Minibinder mutations against a Bacillota ribonuclease P protein

Target, the ribonuclease P protein component from Bacillota: MLREERRLRSAEDFKKVYLEGRGVRGRFITLRFKRGRKEITRFGLAPARIIRSAVMRNRLKRRIREICRAYQDDVKHNYDIVINISSAAVNASYRELEKDFLYVMRRAGLLEIKSREQQ

Starting binder: QNFEEALADFRIALLKLFAASKSGKSTKDLRKAARKAFDNWRDAALKKLVKDEASKSSADEDDYAALFGDIFDFEDALEELEEKGGESLFELLQ

Folding the sequences together gives this model.
Amino acid sequence: MLREERRLRSAEDFKKVYLEGRGVRGRFITLRFKRGRKEITRFGLAPARIIRSAVMRNRLKRRIREICRAYQDDVKHNYDIVINISSAAVNASYRELEKDFLYVMRRAGLLEIKSREQQ
Amino acid sequence: QNFEEALADFRIALLKLFAASKSGKSTKDLRKAARKAFDNWRDAALKKLVKDEASKSSADEDDYAALFGDIFDFEDALEELEEKGGESLFELLQ
Repeated sequence: MLREERRLRSAEDFKKVYLEGRGVRGRFITLRFKRGRKEITRFGLAPARIIRSAVMRNRLKRRIREICRAYQDDVKHNYDIVINISSAAVNASYRELEKDFLYVMRRAGLLEIKSREQQ
Repeated sequence: QNFEEALADFRIALLKLFAASKSGKSTKDLRKAARKAFDNWRDAALKKLVKDEASKSSADEDDYAALFGDIFDFEDALEELEEKGGESLFELLQ
């Protein structure tokens, strides 16, 4: 589970990421990101409203947060990241979401190369 | 411009664009009008979001997230329409 300090929570911070950030589109998610005002990289989740079930939206948010937590040490510092979750994600497996997350993060240049060398 | 009025204007702009597209008429000016109406709606939505947070003791992350989800989806569909004349934007409104 992501720690509280790694969550992007204020409307103003979401707005800054939307207006000032760069975007990378994946199959199930879209990233928008910018340099953050804090050393710790923060994640915000934006599930599409076309996902009408609140239960399903919360389930998808939990799965994406789990992926964020799993890779948080591999992600560069000092970013604010918003992840838009498309309705296409409703039927995606955990592995498909994970693959898409890594794809967009790599294309955004947000992954540290050294994750393999830690072993 | 308030959020509800801007949303109504955006819906109208899209209906005009769809009708012109079906008629085989030029859509250049209508695509520009739809983009402006989207921008107006987006700006009203962002203003409302910040105002609502300022007036509450604590803001629910899900309320902000859902609005940004809508903004992202409509912007992506509008970009598709502007580049290819795609119909996905009309499906999002229906």

All structures and effects on binding below were computed from predictions of the interface, and none was measured.

Round 1. A65Q changed a binder residue in helix 3 that only grazed target L45, A46 and P47. For binding to the target, the mutation was predicted to be beneficial. Q65 rested against target L45 and hydrogen-bonded to K61, while neighbouring binder residues D63 and Y64 picked up further contacts. Glutamine probably supplied reach and a polar tip that alanine lacked. The variant became the working design.

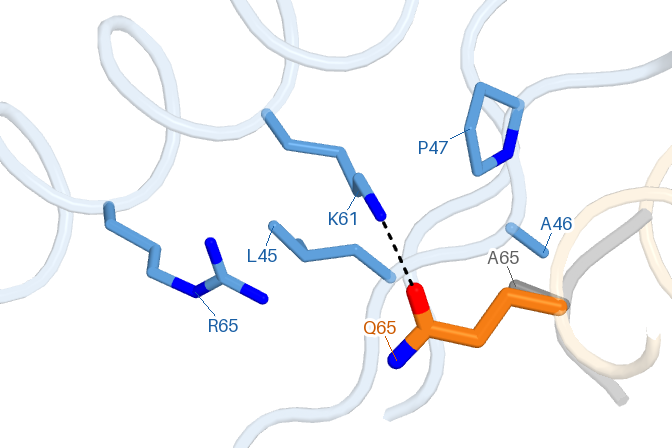
A65Q beside target L45, A46, P47, K61 and R65, with the old side chain gray, the new one orange and target residues blue. Here and below, any dashes link polar atoms that lie close in one sampled model; only those that persist from model to model count as bonds in the text.

Round 2. Q65H and E75Q altered the new glutamine and a helix 3 glutamate that lay against target Y18, hydrogen-bonded to it and formed a salt bridge with R32. The variant was predicted to perform far worse than the working design and was dropped. It could not be placed reliably on the target. A rigid ring at 65 or the lost charge at 75 might have been responsible.

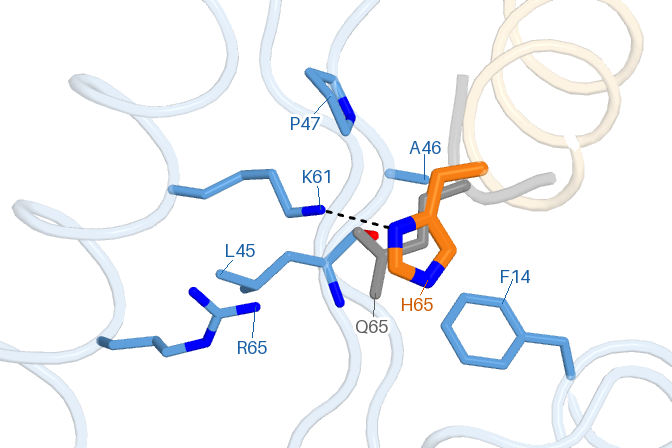
Q65H with target F14, L45, A46, P47, K61 and R65.

Round 3. F72Y and D76E were both in helix 3. Binder F72 sat against target Y18, R32, A46, V82 and N84, and D76 paired with target R25. Next to the working design, the variant was expected to bind better. Y72 kept those neighbours except V82, and E76 kept the salt bridge. Elsewhere, binder E61 paired with target R65, while some hydrogen bonds were lost. A hydroxyl may have suited this partly polar strand surface, or the longer acid may have reached more comfortably, but the effects were not separated. Both mutations were carried forward.

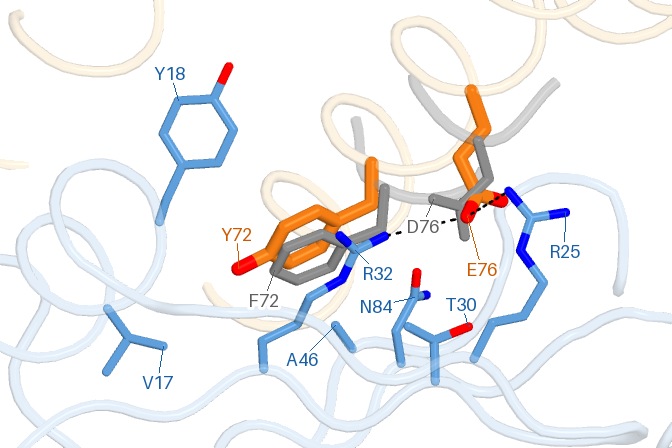
F72Y and D76E with target V17, Y18, R25, T30, R32, A46 and N84.

Round 4. E79M replaced a helix 3 glutamate that had no persistent target contact in the working design. The variant seemed, by prediction, to bind about as strongly. M79 found no partner either, suggesting that the position contributed little. The mutation was not kept.

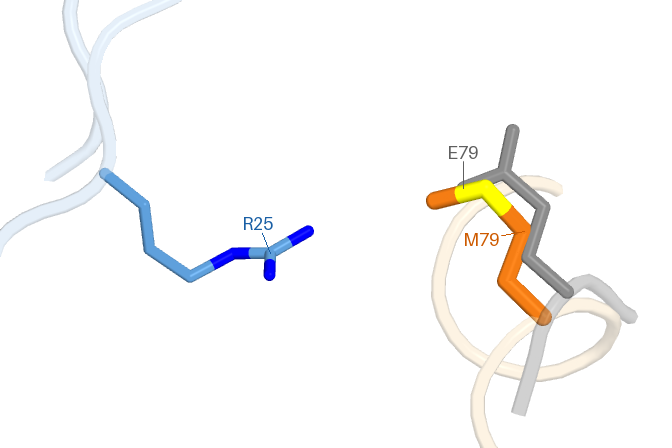
E79M near target R25.

Round 5. R42M replaced a helix 2 arginine that leaned on target Y18 and hydrogen-bonded to it. Checked computationally, it looked like a major downgrade and was discarded. No dependable bound arrangement emerged. Methionine has a long, flexible side chain but lacks arginine's charge and hydrogen-bond donors, which may have been needed beside the tyrosine.

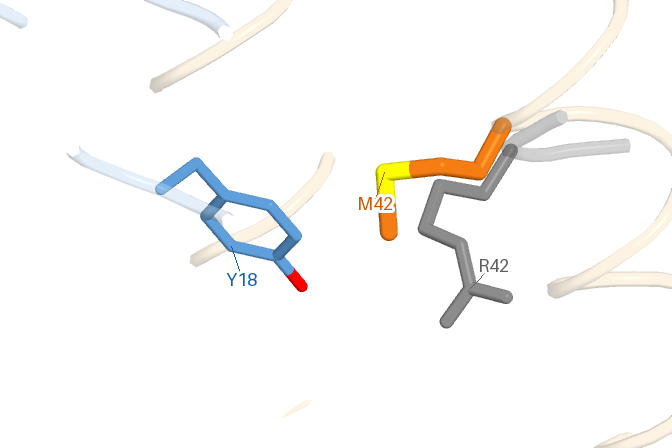
R42M beside target Y18.

Round 6. L46W changed a helix 2 leucine that only brushed target K15. It was flagged as a possible large loss of predicted affinity. The complex could not be modelled with confidence, perhaps because the bulky indole did not fit against the target helix. L46 stayed.

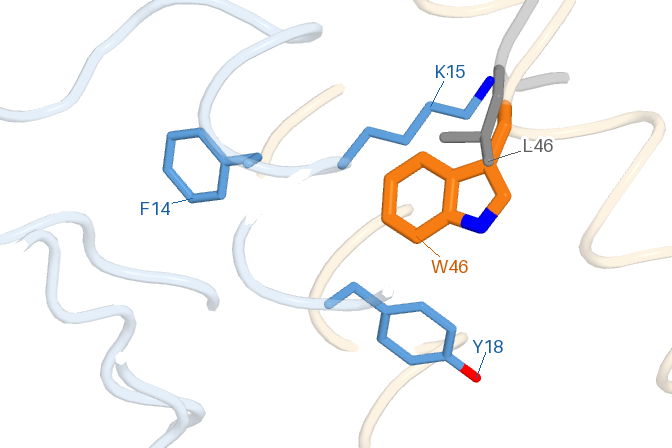
L46W with target F14, K15 and Y18.

Round 7. E75A and L92I altered the glutamate bonded to target Y18 and a helix 4 leucine with a backbone hydrogen bond to target R49. For binding, the pair was predicted to be very harmful and was rejected. The binder's placement became uncertain. Alanine could not have kept the side-chain bond to Y18, though the changed branching at 92 may also have mattered.

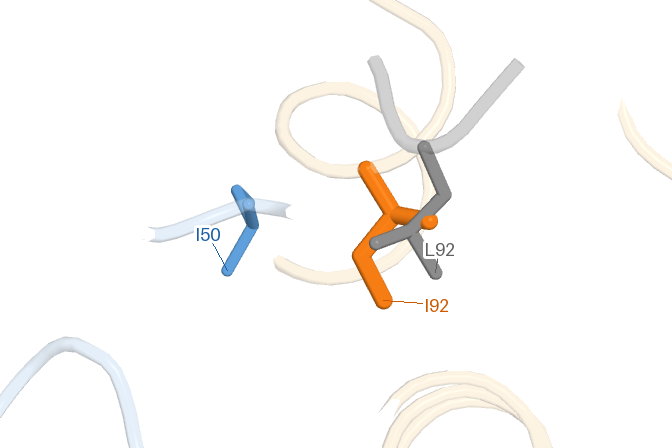
L92I near target I50.

Round 8. L46I and L49I were both in helix 2, where binder L46 skimmed target K15 and binder L49 rested on target A11. In the prediction, the variant performed better than the working design. I46 settled against target K15 and Y18, while I49 drew back from A11 and binder V50 met it instead. Binder Y64 gained hydrogen bonds to the backbone of target R9 and S10, and binder R11 no longer sat near the like-charged target R49. The new branching may have seated the helix more snugly, though neither mutation could be credited alone. Both entered the working design.

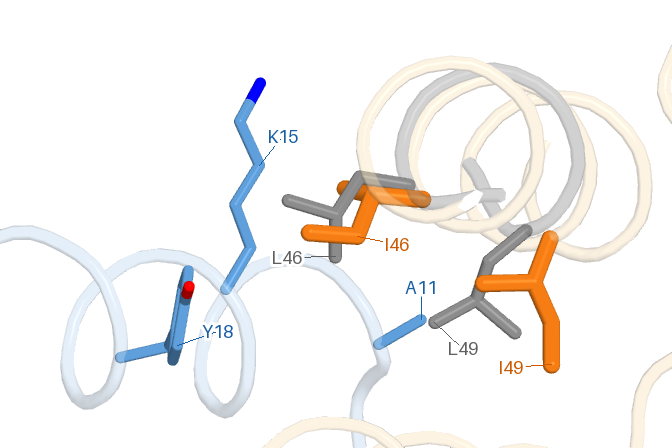
L46I and L49I with target A11, K15 and Y18.

Round 9. S58G changed a binder loop serine with no lasting target contact. Next to the working design, the variant was expected to bind far worse, and it was set aside. Its position on the target was unresolved. Contacts did not explain this, although glycine may have loosened the loop leading into helix 3.

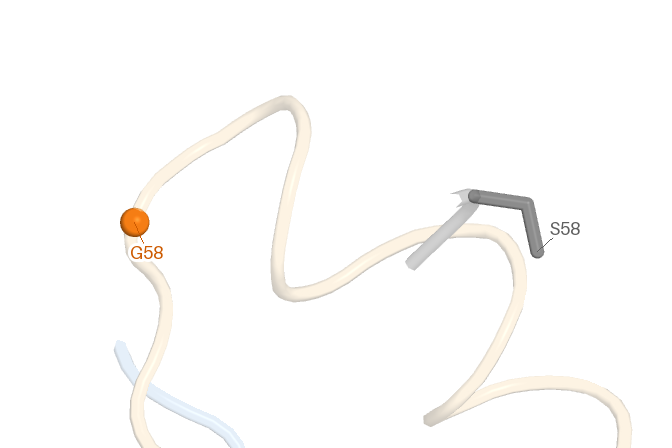
S58G laid onto the earlier design's pose, with no target residue close enough to draw.

Round 10. A66D replaced a helix 3 alanine in slight contact with target P47 and R49. The variant seemed, by prediction, to bind much less strongly than the working design. D66 nevertheless formed salt bridges with target R57 and K61, so its contacts did not account for the loss. Ion pairs do not always repay the cost of taking charged groups out of water. A66 was retained.

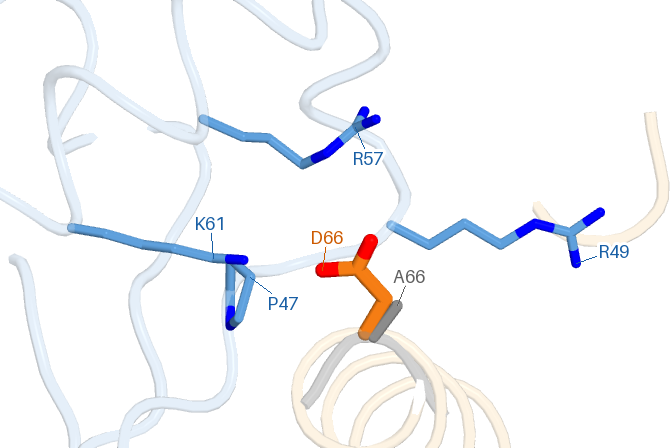
A66D with target P47, R49, R57 and K61.

Round 11. A66D and E75Q together changed the alanine near target P47 and R49 and the glutamate bonded to target Y18. The computational check indicated a steep downgrade, and neither was kept. No trustworthy complex was obtained. A66D alone had already fared badly on this working design, so the part played by E75Q remained unknown.

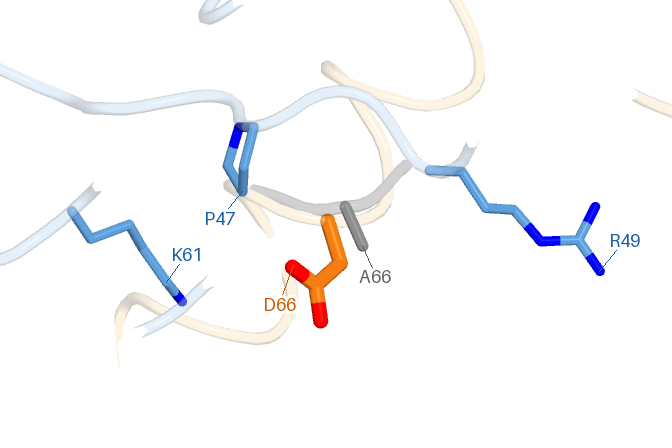
A66D with target P47, R49 and K61.

Round 12. Y64I replaced a helix 3 tyrosine that touched target R9, S10, A11 and F14 and hydrogen-bonded to the backbone of R9 and S10. It was flagged as a possible gain in predicted affinity. I64 kept contact with S10, A11 and F14 without those hydrogen bonds, and binder Q65 lost touch with target F14. A compact hydrophobic side chain probably fitted the A11 and F14 patch better than the long ring. The variant became the working design.

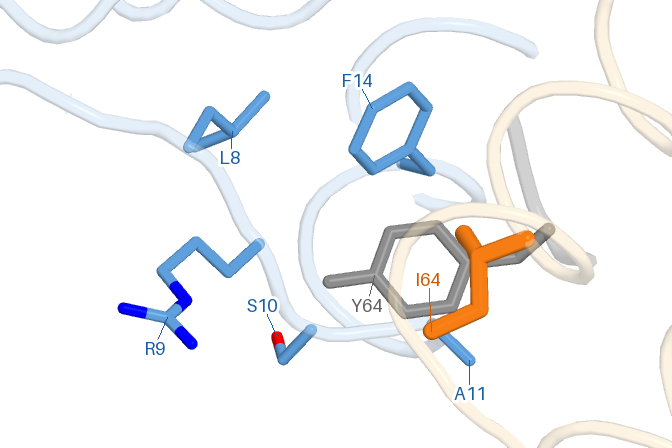
Y64I with target L8, R9, S10, A11 and F14.

Round 13. K25E and K84Q changed binder loop lysines that had no regular contact with the target. For binding, the pair was predicted to be inconsequential. The new residues also stayed clear of the target, so making the binder more negative there apparently did little, even against this basic protein. Both lysines were retained.

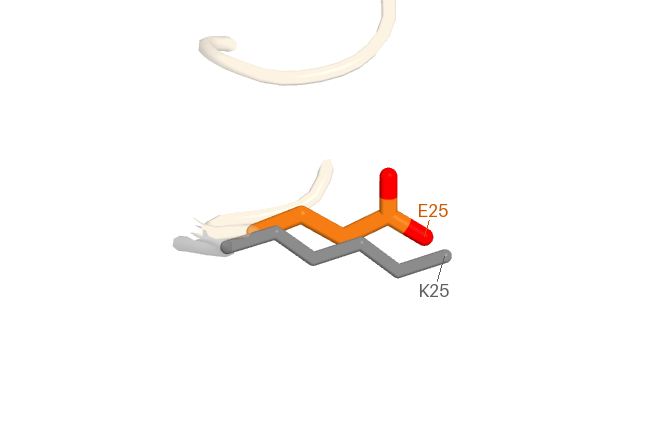
K25E, with no target residue close enough to draw.

Round 14. E53Y and D73Q each removed an acid. E53 in helix 2 touched target S10 and A11 and hydrogen-bonded to the A11 backbone, while D73 in helix 3 touched target A48 and bonded to the R49 backbone. The variant was predicted to perform worse than the working design. Y53 had no stable contact, Q73 only grazed target A48 and I50, and binder F74 and L92 lost contacts with target R49. New contacts from binder E76 and E79 around target R25 apparently did not compensate. The lost bonds to the target backbone were a plausible cause, though the mutations were not separated. Neither was kept.

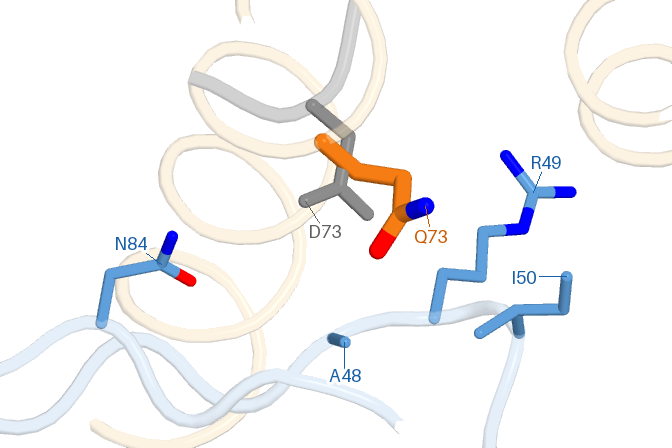
D73Q with target A48, R49, I50 and N84.

Round 15. A66D was tried on the working design that now carried I64, where A66 had no consistent target contact. This time the variant was expected to bind about equally well. D66 formed a salt bridge with target R57 but not with K61. The contrast with round 10 suggested that its cost depended on how helix 3 was seated, and in neither setting did it help. A66 stayed.

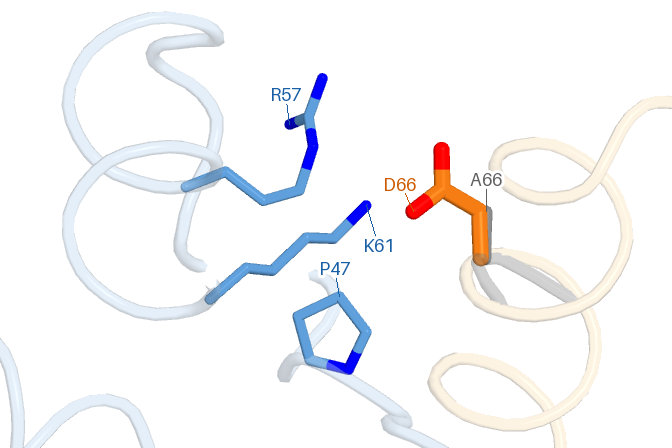
A66D with target P47, R57 and K61.

Round 16. R42M was also revisited, with binder R42 still lying against target Y18 and hydrogen-bonded to it. The variant seemed, by prediction, to bind much less strongly and was dropped. M42 touched Y18 without the hydrogen bond. Binder V50 and E53 lost their packing against target A11, and F74 lost target R49, although binder E61 gained a salt bridge with target R7. Together with round 5, this suggested that arginine's polar end helped hold helix 2 in place.

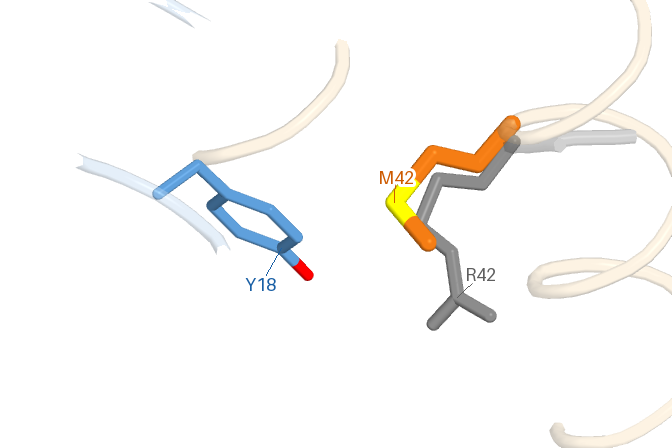
R42M beside target Y18.

The best design overall came from round 12 and carried L46I, L49I, Y64I, A65Q, F72Y and D76E. It was predicted to bind far better than the starting binder, with a confidently modelled interface.

Final binder: QNFEEALADFRIALLKLFAASKSGKSTKDLRKAARKAFDNWRDAAIKKIVKDEASKSSADEDDIQALFGDIYDFEEALEELEEKGGESLFELLQ

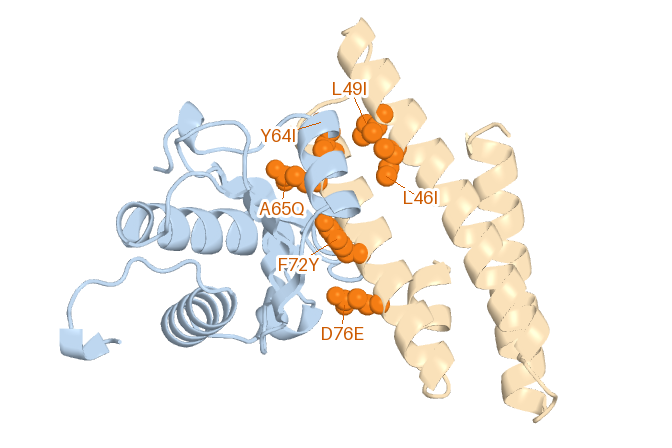
The whole final complex, with the target pale blue, the binder pale orange and side chains that differ from the start as orange spheres.

For this target, the predictions favored hydrophobic cover along the helix bearing A11, F14, K15 and Y18, supplied by binder I46, V50, I64, F68 and I71. Target Y18 also took hydrogen bonds from binder R42 and E75. The case for arginine at 42 was direct, whereas E75 was only ever changed alongside another residue. Glutamine was favored at binder position 65, reaching target L45 and K61, and the aromatic Y72 covered the strand surface at target R32, A46 and N84.

Around that core, the favored design met the target's positive charges with acids: binder E61 with target R9 and R65, D62 with K61, D70 with R49, and E76 with R25 and R32. Binder E53 and D73 hydrogen-bonded to the target backbone at A11 and R49, and binder F74 and L92 flanked R49. The predictions argued against tryptophan at binder position 46, methionine at 42, glycine at 58, and replacing E53 and D73 together. Extra negative charge was no general remedy, as aspartate at 66 was neutral at best and the changes at 25 and 84 brought no predicted gain.